# Tuning a minibinder against a BrnT family toxin

The starting design is a 71-residue minibinder that sits with its first and third helices against the target, a bacterial toxin of the BrnT family.

Target sequence: MELIEFEWDDHKASMNRQKHGISFAEAVTIWKDDSALEIADPDHSDDEDRWIRLGMTDQFKTLVVVFVEKSPGIRVRVISARKATSKENEQYFARRL

Starting design: HNFSPSEKSTMHAFADQLLKLAKQKDKKSLKLLLEEFRDYMKEVFAENGLGDTAEDNFQDIRDALIAIANQ

Predicted structure:
Amino acid sequence: MELIEFEWDDHKASMNRQKHGISFAEAVTIWKDDSALEIADPDHSDDEDRWIRLGMTDQFKTLVVVFVEKSPGIRVRVISARKATSKENEQYFARRL
Amino acid sequence: HNFSPSEKSTMHAFADQLLKLAKQKDKKSLKLLLEEFRDYMKEVFAENGLGDTAEDNFQDIRDALIAIANQ
């Protein structure tokens, strides 16, 4: 089990909860999902390399989480989190197994 | 919210078997197992104080699996 340190801006976390209904504390549980998918996010990499993780939380809810690696495999900064769309959820399950 | 290791393992086993049936296009078996999974999710979520979210989370999983089975 990897030890990953998660961080975020509390103001952005509050805005994300208001906008999407998802807390960053729940969002980071998708790092426990061995079936999660990651892709680079070239559209939003002006300041730092951004990544997208599509994964399932401990409550069996599929999320899309945008993040930056502050230290690869060690520190992750969460930028945003939202519920996966139907198509994204289908992609998640199609690649699982 | 802390599902037990046994509860987590059982839910993941359901999800894996459901996905297998969906990929095989076995819609009759998929429908039957989805009903069992729904009942299990509702029971486990309720026991852990999450009863209000169980149905929504189940429907999202069901819709994804049905879409795969219909491909």

Helix 1 lies against the target's F60, R96 and L97. Helix 3 runs from the target's Q59 and F60 to a helix bearing N89, E90, F93 and A94. Salt bridges join binder D16 to target R96 and binder D60 to target K83.

All structures here are computed, so every binding effect is a prediction rather than a measurement. Each design makes one substitution in the baseline, the best binder up to that point.

## 1. D16E

Binder D16, in helix 1, forms a salt bridge with the target's R96. If the D16E variant were made, would it be predicted to lose grip on the target?

Result: Yes, its modelled grip loosens, and the baseline stays. The complex cannot be placed with confidence, so the new contacts are unknown. Glutamate keeps the charge but adds a carbon, which may spoil the spacing of the bridge.

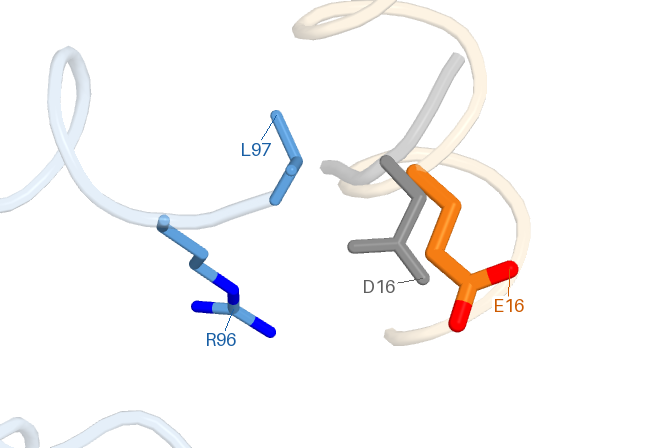
D16E near the target's R96 and L97, with the old side chain gray, the new one orange and target residues blue. Here and below, any dashes link polar atoms that lie close in one sampled model; the text follows the consensus of the predictions, so the two can differ.

## 2. A67R

Binder A67, late in helix 3, rests against the target's E90. Would A67R be expected to help or hurt the interaction?

Result: It is predicted to hurt and is dropped. No dependable binding arrangement emerges. Arginine could in principle pair with glutamate, but a site that fits alanine may lack room for it.

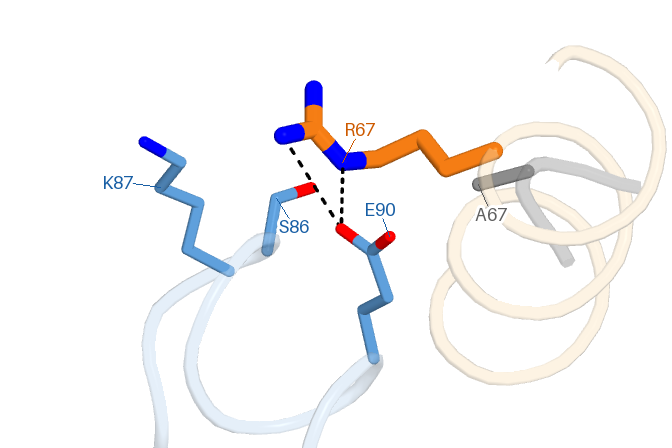
A67R with the target's S86, K87 and E90.

## 3. L50E

Binder L50, in helix 3, leans on the target's Q59. Weaker or stronger in prediction: the binder with L50E?

Result: Weaker, so leucine stays. The variant's position on the target is uncertain. One possible cost is trading a nonpolar packing surface for a charge that prefers water.

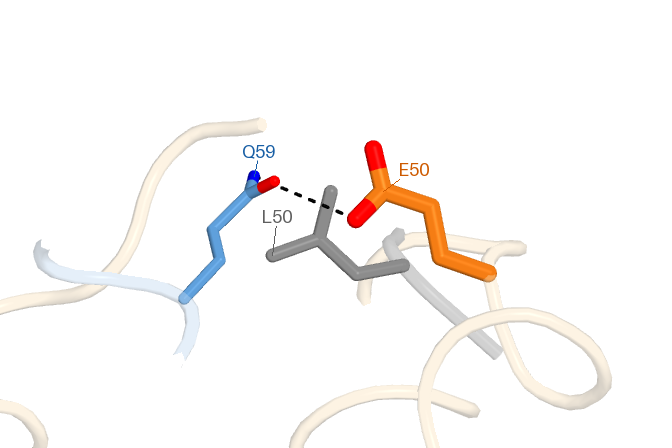
L50E beside the target's Q59.

## 4. H12R

Binder H12, in helix 1, touches the target's F60 and hydrogen-bonds to its R96. Would an H12R variant lose its modelled hold on the target?

Result: Yes, its predicted hold loosens, and it is set aside. The model offers no trustworthy placement. A long, positive side chain may be unwelcome beside the target's own positive R96.

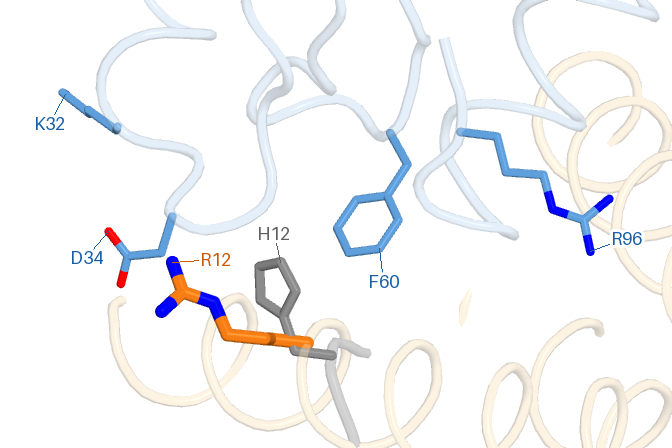
H12R among the target's K32, D34, F60 and R96.

## 5. D60E

Binder D60, in helix 3, makes a salt bridge with the target's K83, while its backbone hydrogen-bonds to target N89. Would D60E help or hurt predicted binding?

Result: It hurts, and aspartate stays. Without a reliable structure, the contacts cannot be compared. As at binder position 16, preserving the charge is not enough, which suggests that reach matters too.

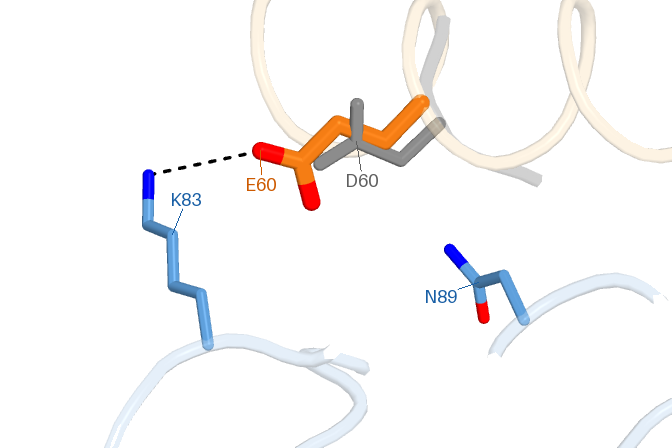
D60E with the target's K83 and N89.

## 6. A67L

A67L puts a branched, nonpolar side chain where the binder's alanine meets target E90. Is the computed binding weaker or stronger?

Result: Weaker, leaving the baseline unchanged. The docking is again in doubt. Since charged arginine and uncharged leucine both fare worse here, bulk is a plausible shared cause.

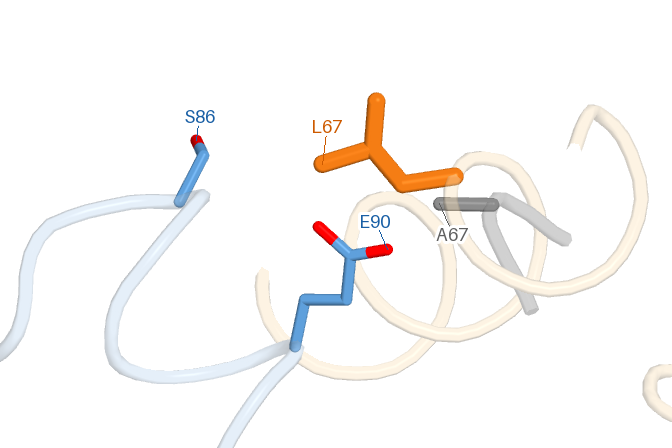
A67L next to the target's S86 and E90.

## 7. I68Y

Binder I68, in helix 3, nestles against the target's F93 and A94. Would the I68Y variant be expected to lose grip?

Result: Yes, its predicted grip slackens, so isoleucine stays. How this variant sits is unresolved. Tyrosine's rigid ring and polar tip may fit poorly where the two helices meet.

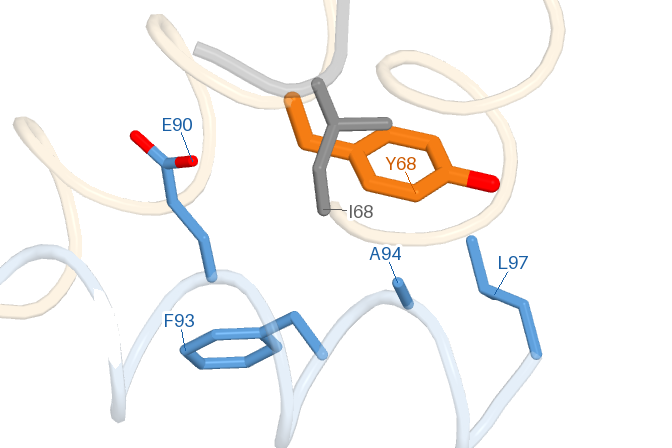
I68Y with the target's E90, F93, A94 and L97.

## 8. L19M

Binder L19, in helix 1, lies against the target's R96 and L97. Would L19M help or hurt the modelled interaction?

Result: Neither, really, and leucine is retained. Methionine keeps those neighbors and reaches target F93, while binder A64 picks up target E90. However, binder H12 loses target F60 and R96, and the salt bridge from binder D16 disappears. The gains and losses may roughly cancel.

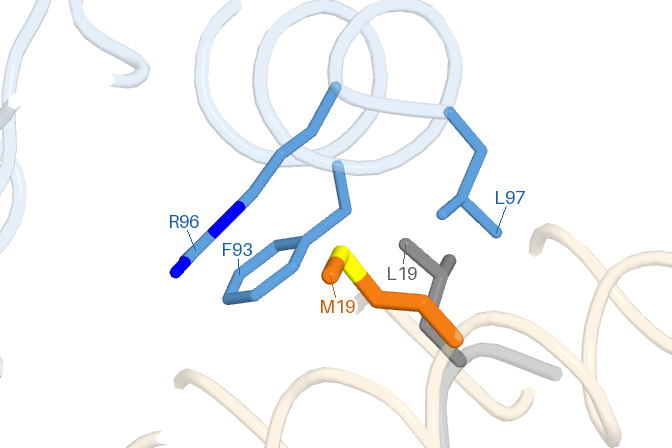
L19M with the target's F93, R96 and L97.

## 9. M11L

Binder M11, in helix 1, presses on the target's F60. Weaker or stronger, by prediction: the binder with M11L?

Result: Stronger, and M11L enters the baseline. Leucine meets the same ring, while binder H12 loses its hydrogen bond to target R96 and binder L19 parts from target L97. These contacts do not explain the gain. Leucine is less flexible than methionine, so it may give up less freedom on binding.

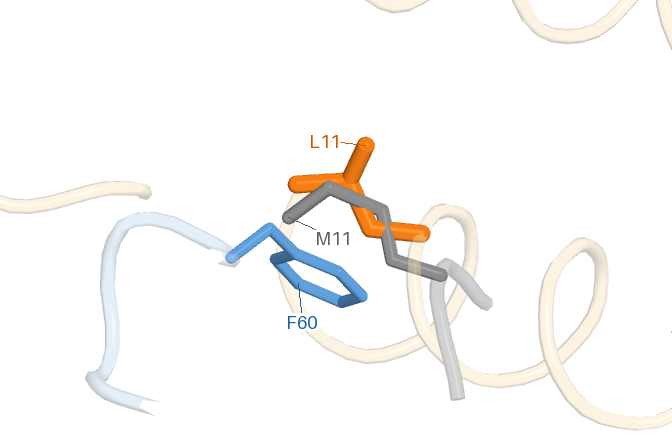
M11L against the target's F60.

## 10. T53R

Binder T53, in helix 3, has no lasting contact with the target. If the T53R variant were made, would its predicted grip loosen?

Result: No, it tightens greatly, and T53R joins the baseline. Arginine forms a salt bridge with target E26 and both hydrogen-bonds to and lies along target Q59. Its length and positive charge probably let it engage partners beyond threonine's reach.

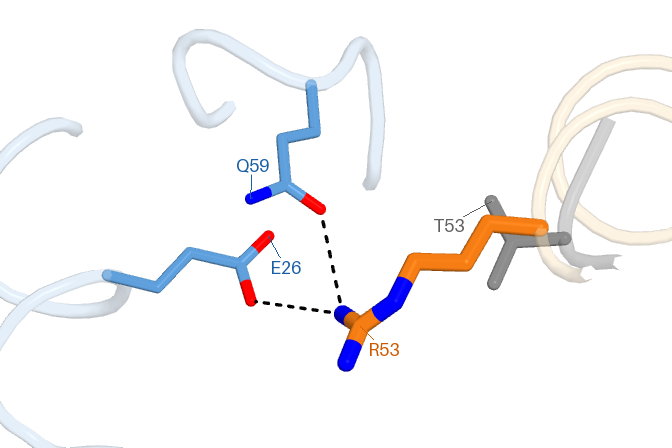
T53R with the target's E26 and Q59.

## 11. Q71P

Binder Q71, the C-terminal residue, hydrogen-bonds to the target's E90. Would Q71P be expected to help or hurt?

Result: It hurts predicted binding badly and is discarded. Proline makes no consistent contact with the target. It cannot donate a hydrogen bond, and its constrained backbone may also disturb the end of helix 3.

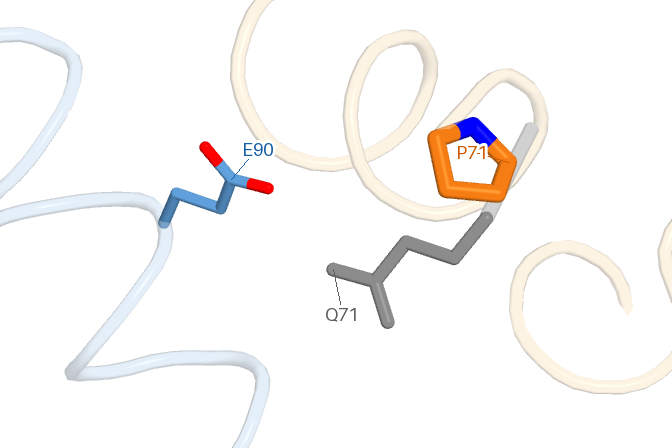
Q71P near the target's E90.

## 12. H12N

In this baseline, binder H12 rests on the target's F60 but lacks a hydrogen bond to target R96. Is the binder with H12N predicted to be weaker or stronger?

Result: Weaker, so histidine stays. Asparagine only grazes target F60 and R96. The smaller side chain seems to surrender packing in this setting without gaining a firm polar contact.

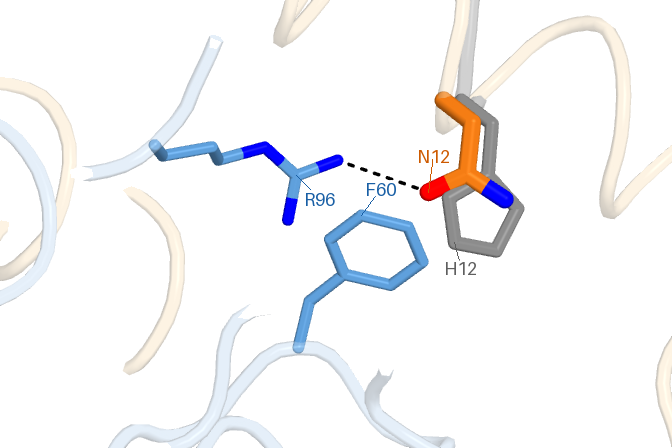
H12N alongside the target's F60 and R96.

## 13. F3S

Binder F3, in the N-terminal loop, just brushes the target's D58 and Q59. Would an F3S variant lose grip in the model?

Result: Yes, its predicted grip loosens sharply, and phenylalanine stays. Serine has no stable target contact, and the wider interface shifts. Binder A15, L19 and F37 gain contact with target R96, L97 and F60, respectively. Meanwhile, binder H12 leaves target F60, and binder D16 and K23 lose their polar links to target R96. The phenylalanine ring may therefore help position helix 1, despite touching the target so lightly.

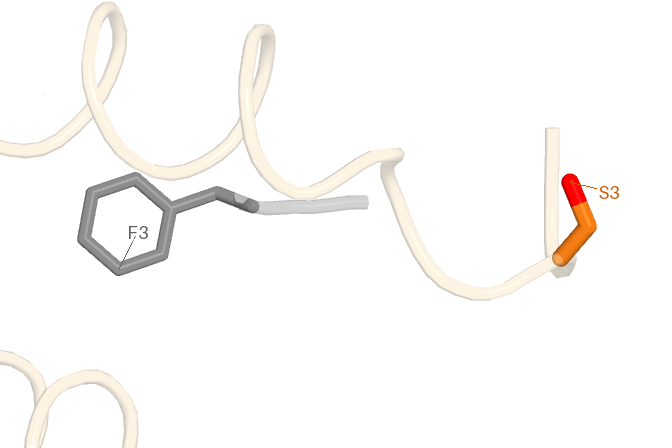
F3S, with the old binder laid onto the new pose and no target residue close enough to draw.

## 14. L19V

Binder L19 now sits against the target's F93 and R96. Would L19V help or hurt the computed interaction?

Result: It helps, and L19V is carried forward. Valine touches the same residues, binder H12 regains its hydrogen bond to target R96, and binder A64 meets target E90. A shorter side chain may let its neighbors settle closer, which would also fit the lack of benefit from methionine.

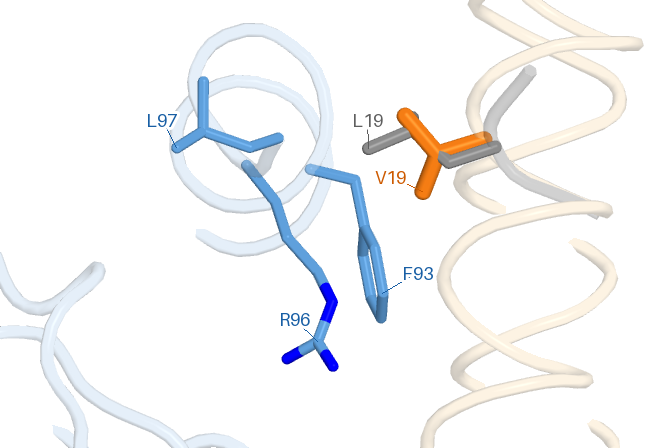
L19V with the target's F93, R96 and L97.

## 15. A15I

Binder A15, in helix 1, scarcely reaches the target's F60 and R96. Weaker or stronger in the model: the binder with A15I?

Result: Stronger, and A15I becomes part of the baseline. Isoleucine contacts target M56, F60 and R96. Binder F3 and F45 also close on target F60, although binder I61 loses touch with it. The larger side chain probably fills a mostly hydrophobic gap that alanine leaves open.

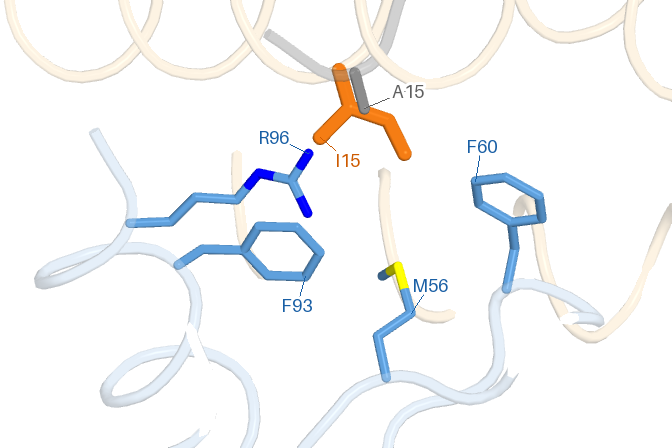
A15I among the target's M56, F60, F93 and R96.

## 16. V19Y

Binder V19 now makes only glancing contact with the target's F93 and R96. Would the V19Y variant be predicted to lose grip?

Result: Yes, its modelled grip is far looser, so valine stays. Tyrosine lies against target F93 and A94 and hydrogen-bonds to their backbone. Yet binder I15 loses target M56 and R96, and binder K23 loses its hydrogen bond to the backbone of target A94. The ring may wedge helix 1 away, gaining contacts at its neighbors' expense.

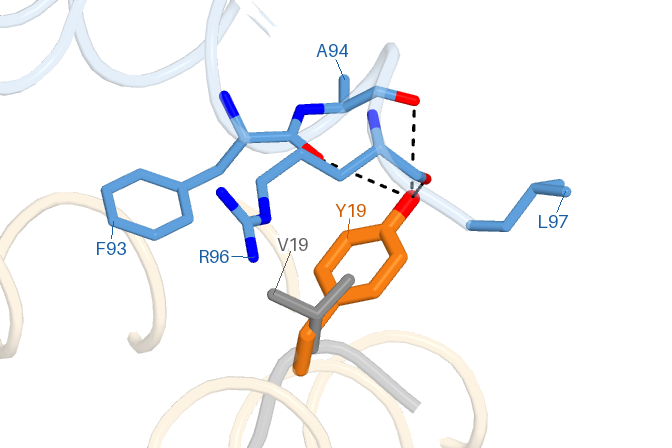
V19Y with the target's F93, A94, R96 and L97.

## 17. H12N

With V19 and I15 in the binder, H12 both touches target F60 and hydrogen-bonds to target R96. Would H12N help or hurt predicted binding in this setting?

Result: Neither, really, and the baseline keeps histidine. Asparagine preserves both interactions. The contrast with design 12 suggests that the reshaped surroundings hold this position close enough for a smaller polar side chain to serve.

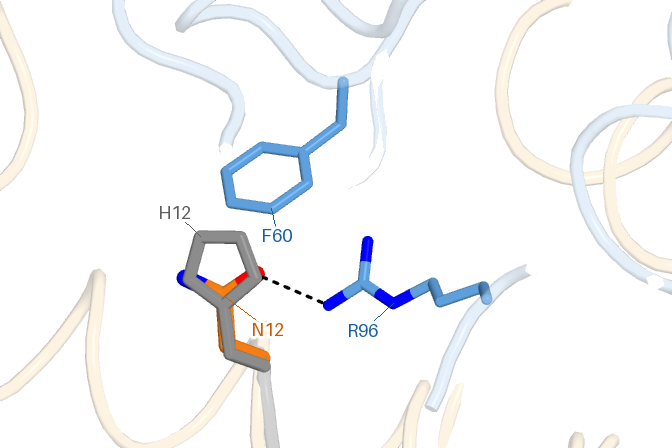
H12N with the target's F60 and R96.

## The best design

The best design comes from design 15 and carries M11L, A15I, L19V and T53R. It is predicted to bind far better than the starting design, and its interface is modelled with confidence.

Final sequence: HNFSPSEKSTLHAFIDQLVKLAKQKDKKSLKLLLEEFRDYMKEVFAENGLGDRAEDNFQDIRDALIAIANQ

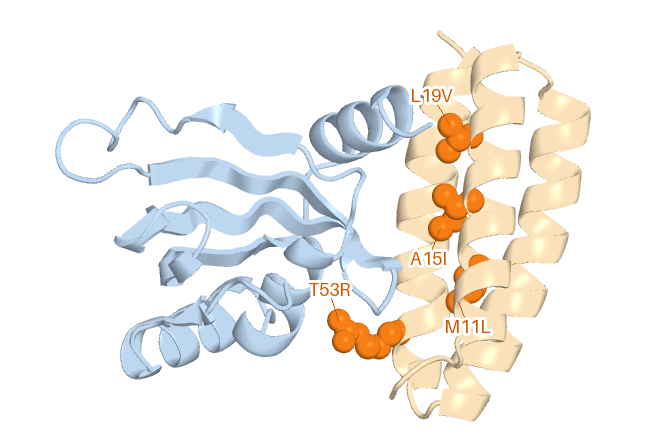
The final complex, with the target pale blue, the binder pale orange and the side chains that differ from the start as orange spheres.

## What this target wants from a binder

The predictions favor hydrophobic packing around the target's M56, F60 and F93. Binder F3, L11, I15 and F45 gather at F60, while binder I61, A64, L65 and I68 cover F93. Binder position 15 benefits from isoleucine's bulk, whereas position 19 does best with compact valine and position 67 with alanine.

Around that core, they favor polar side chains of the appropriate length. Binder R53 reaches target E26 and Q59, binder D16 and D60 pair with target R96 and K83, and binder Q71 bonds to target E90. Binder K23 and N57 add hydrogen bonds to the target's backbone. Binder position 12 suits histidine, or asparagine in the final surroundings.

On the binder, the predictions argue against lengthening D16 or D60, placing arginine at 12 or glutamate at 50, enlarging A67, and putting tyrosine at 19 or 68. They also strongly disfavor serine at 3 and proline at 71, so even residues at the ends of the chain deserve care.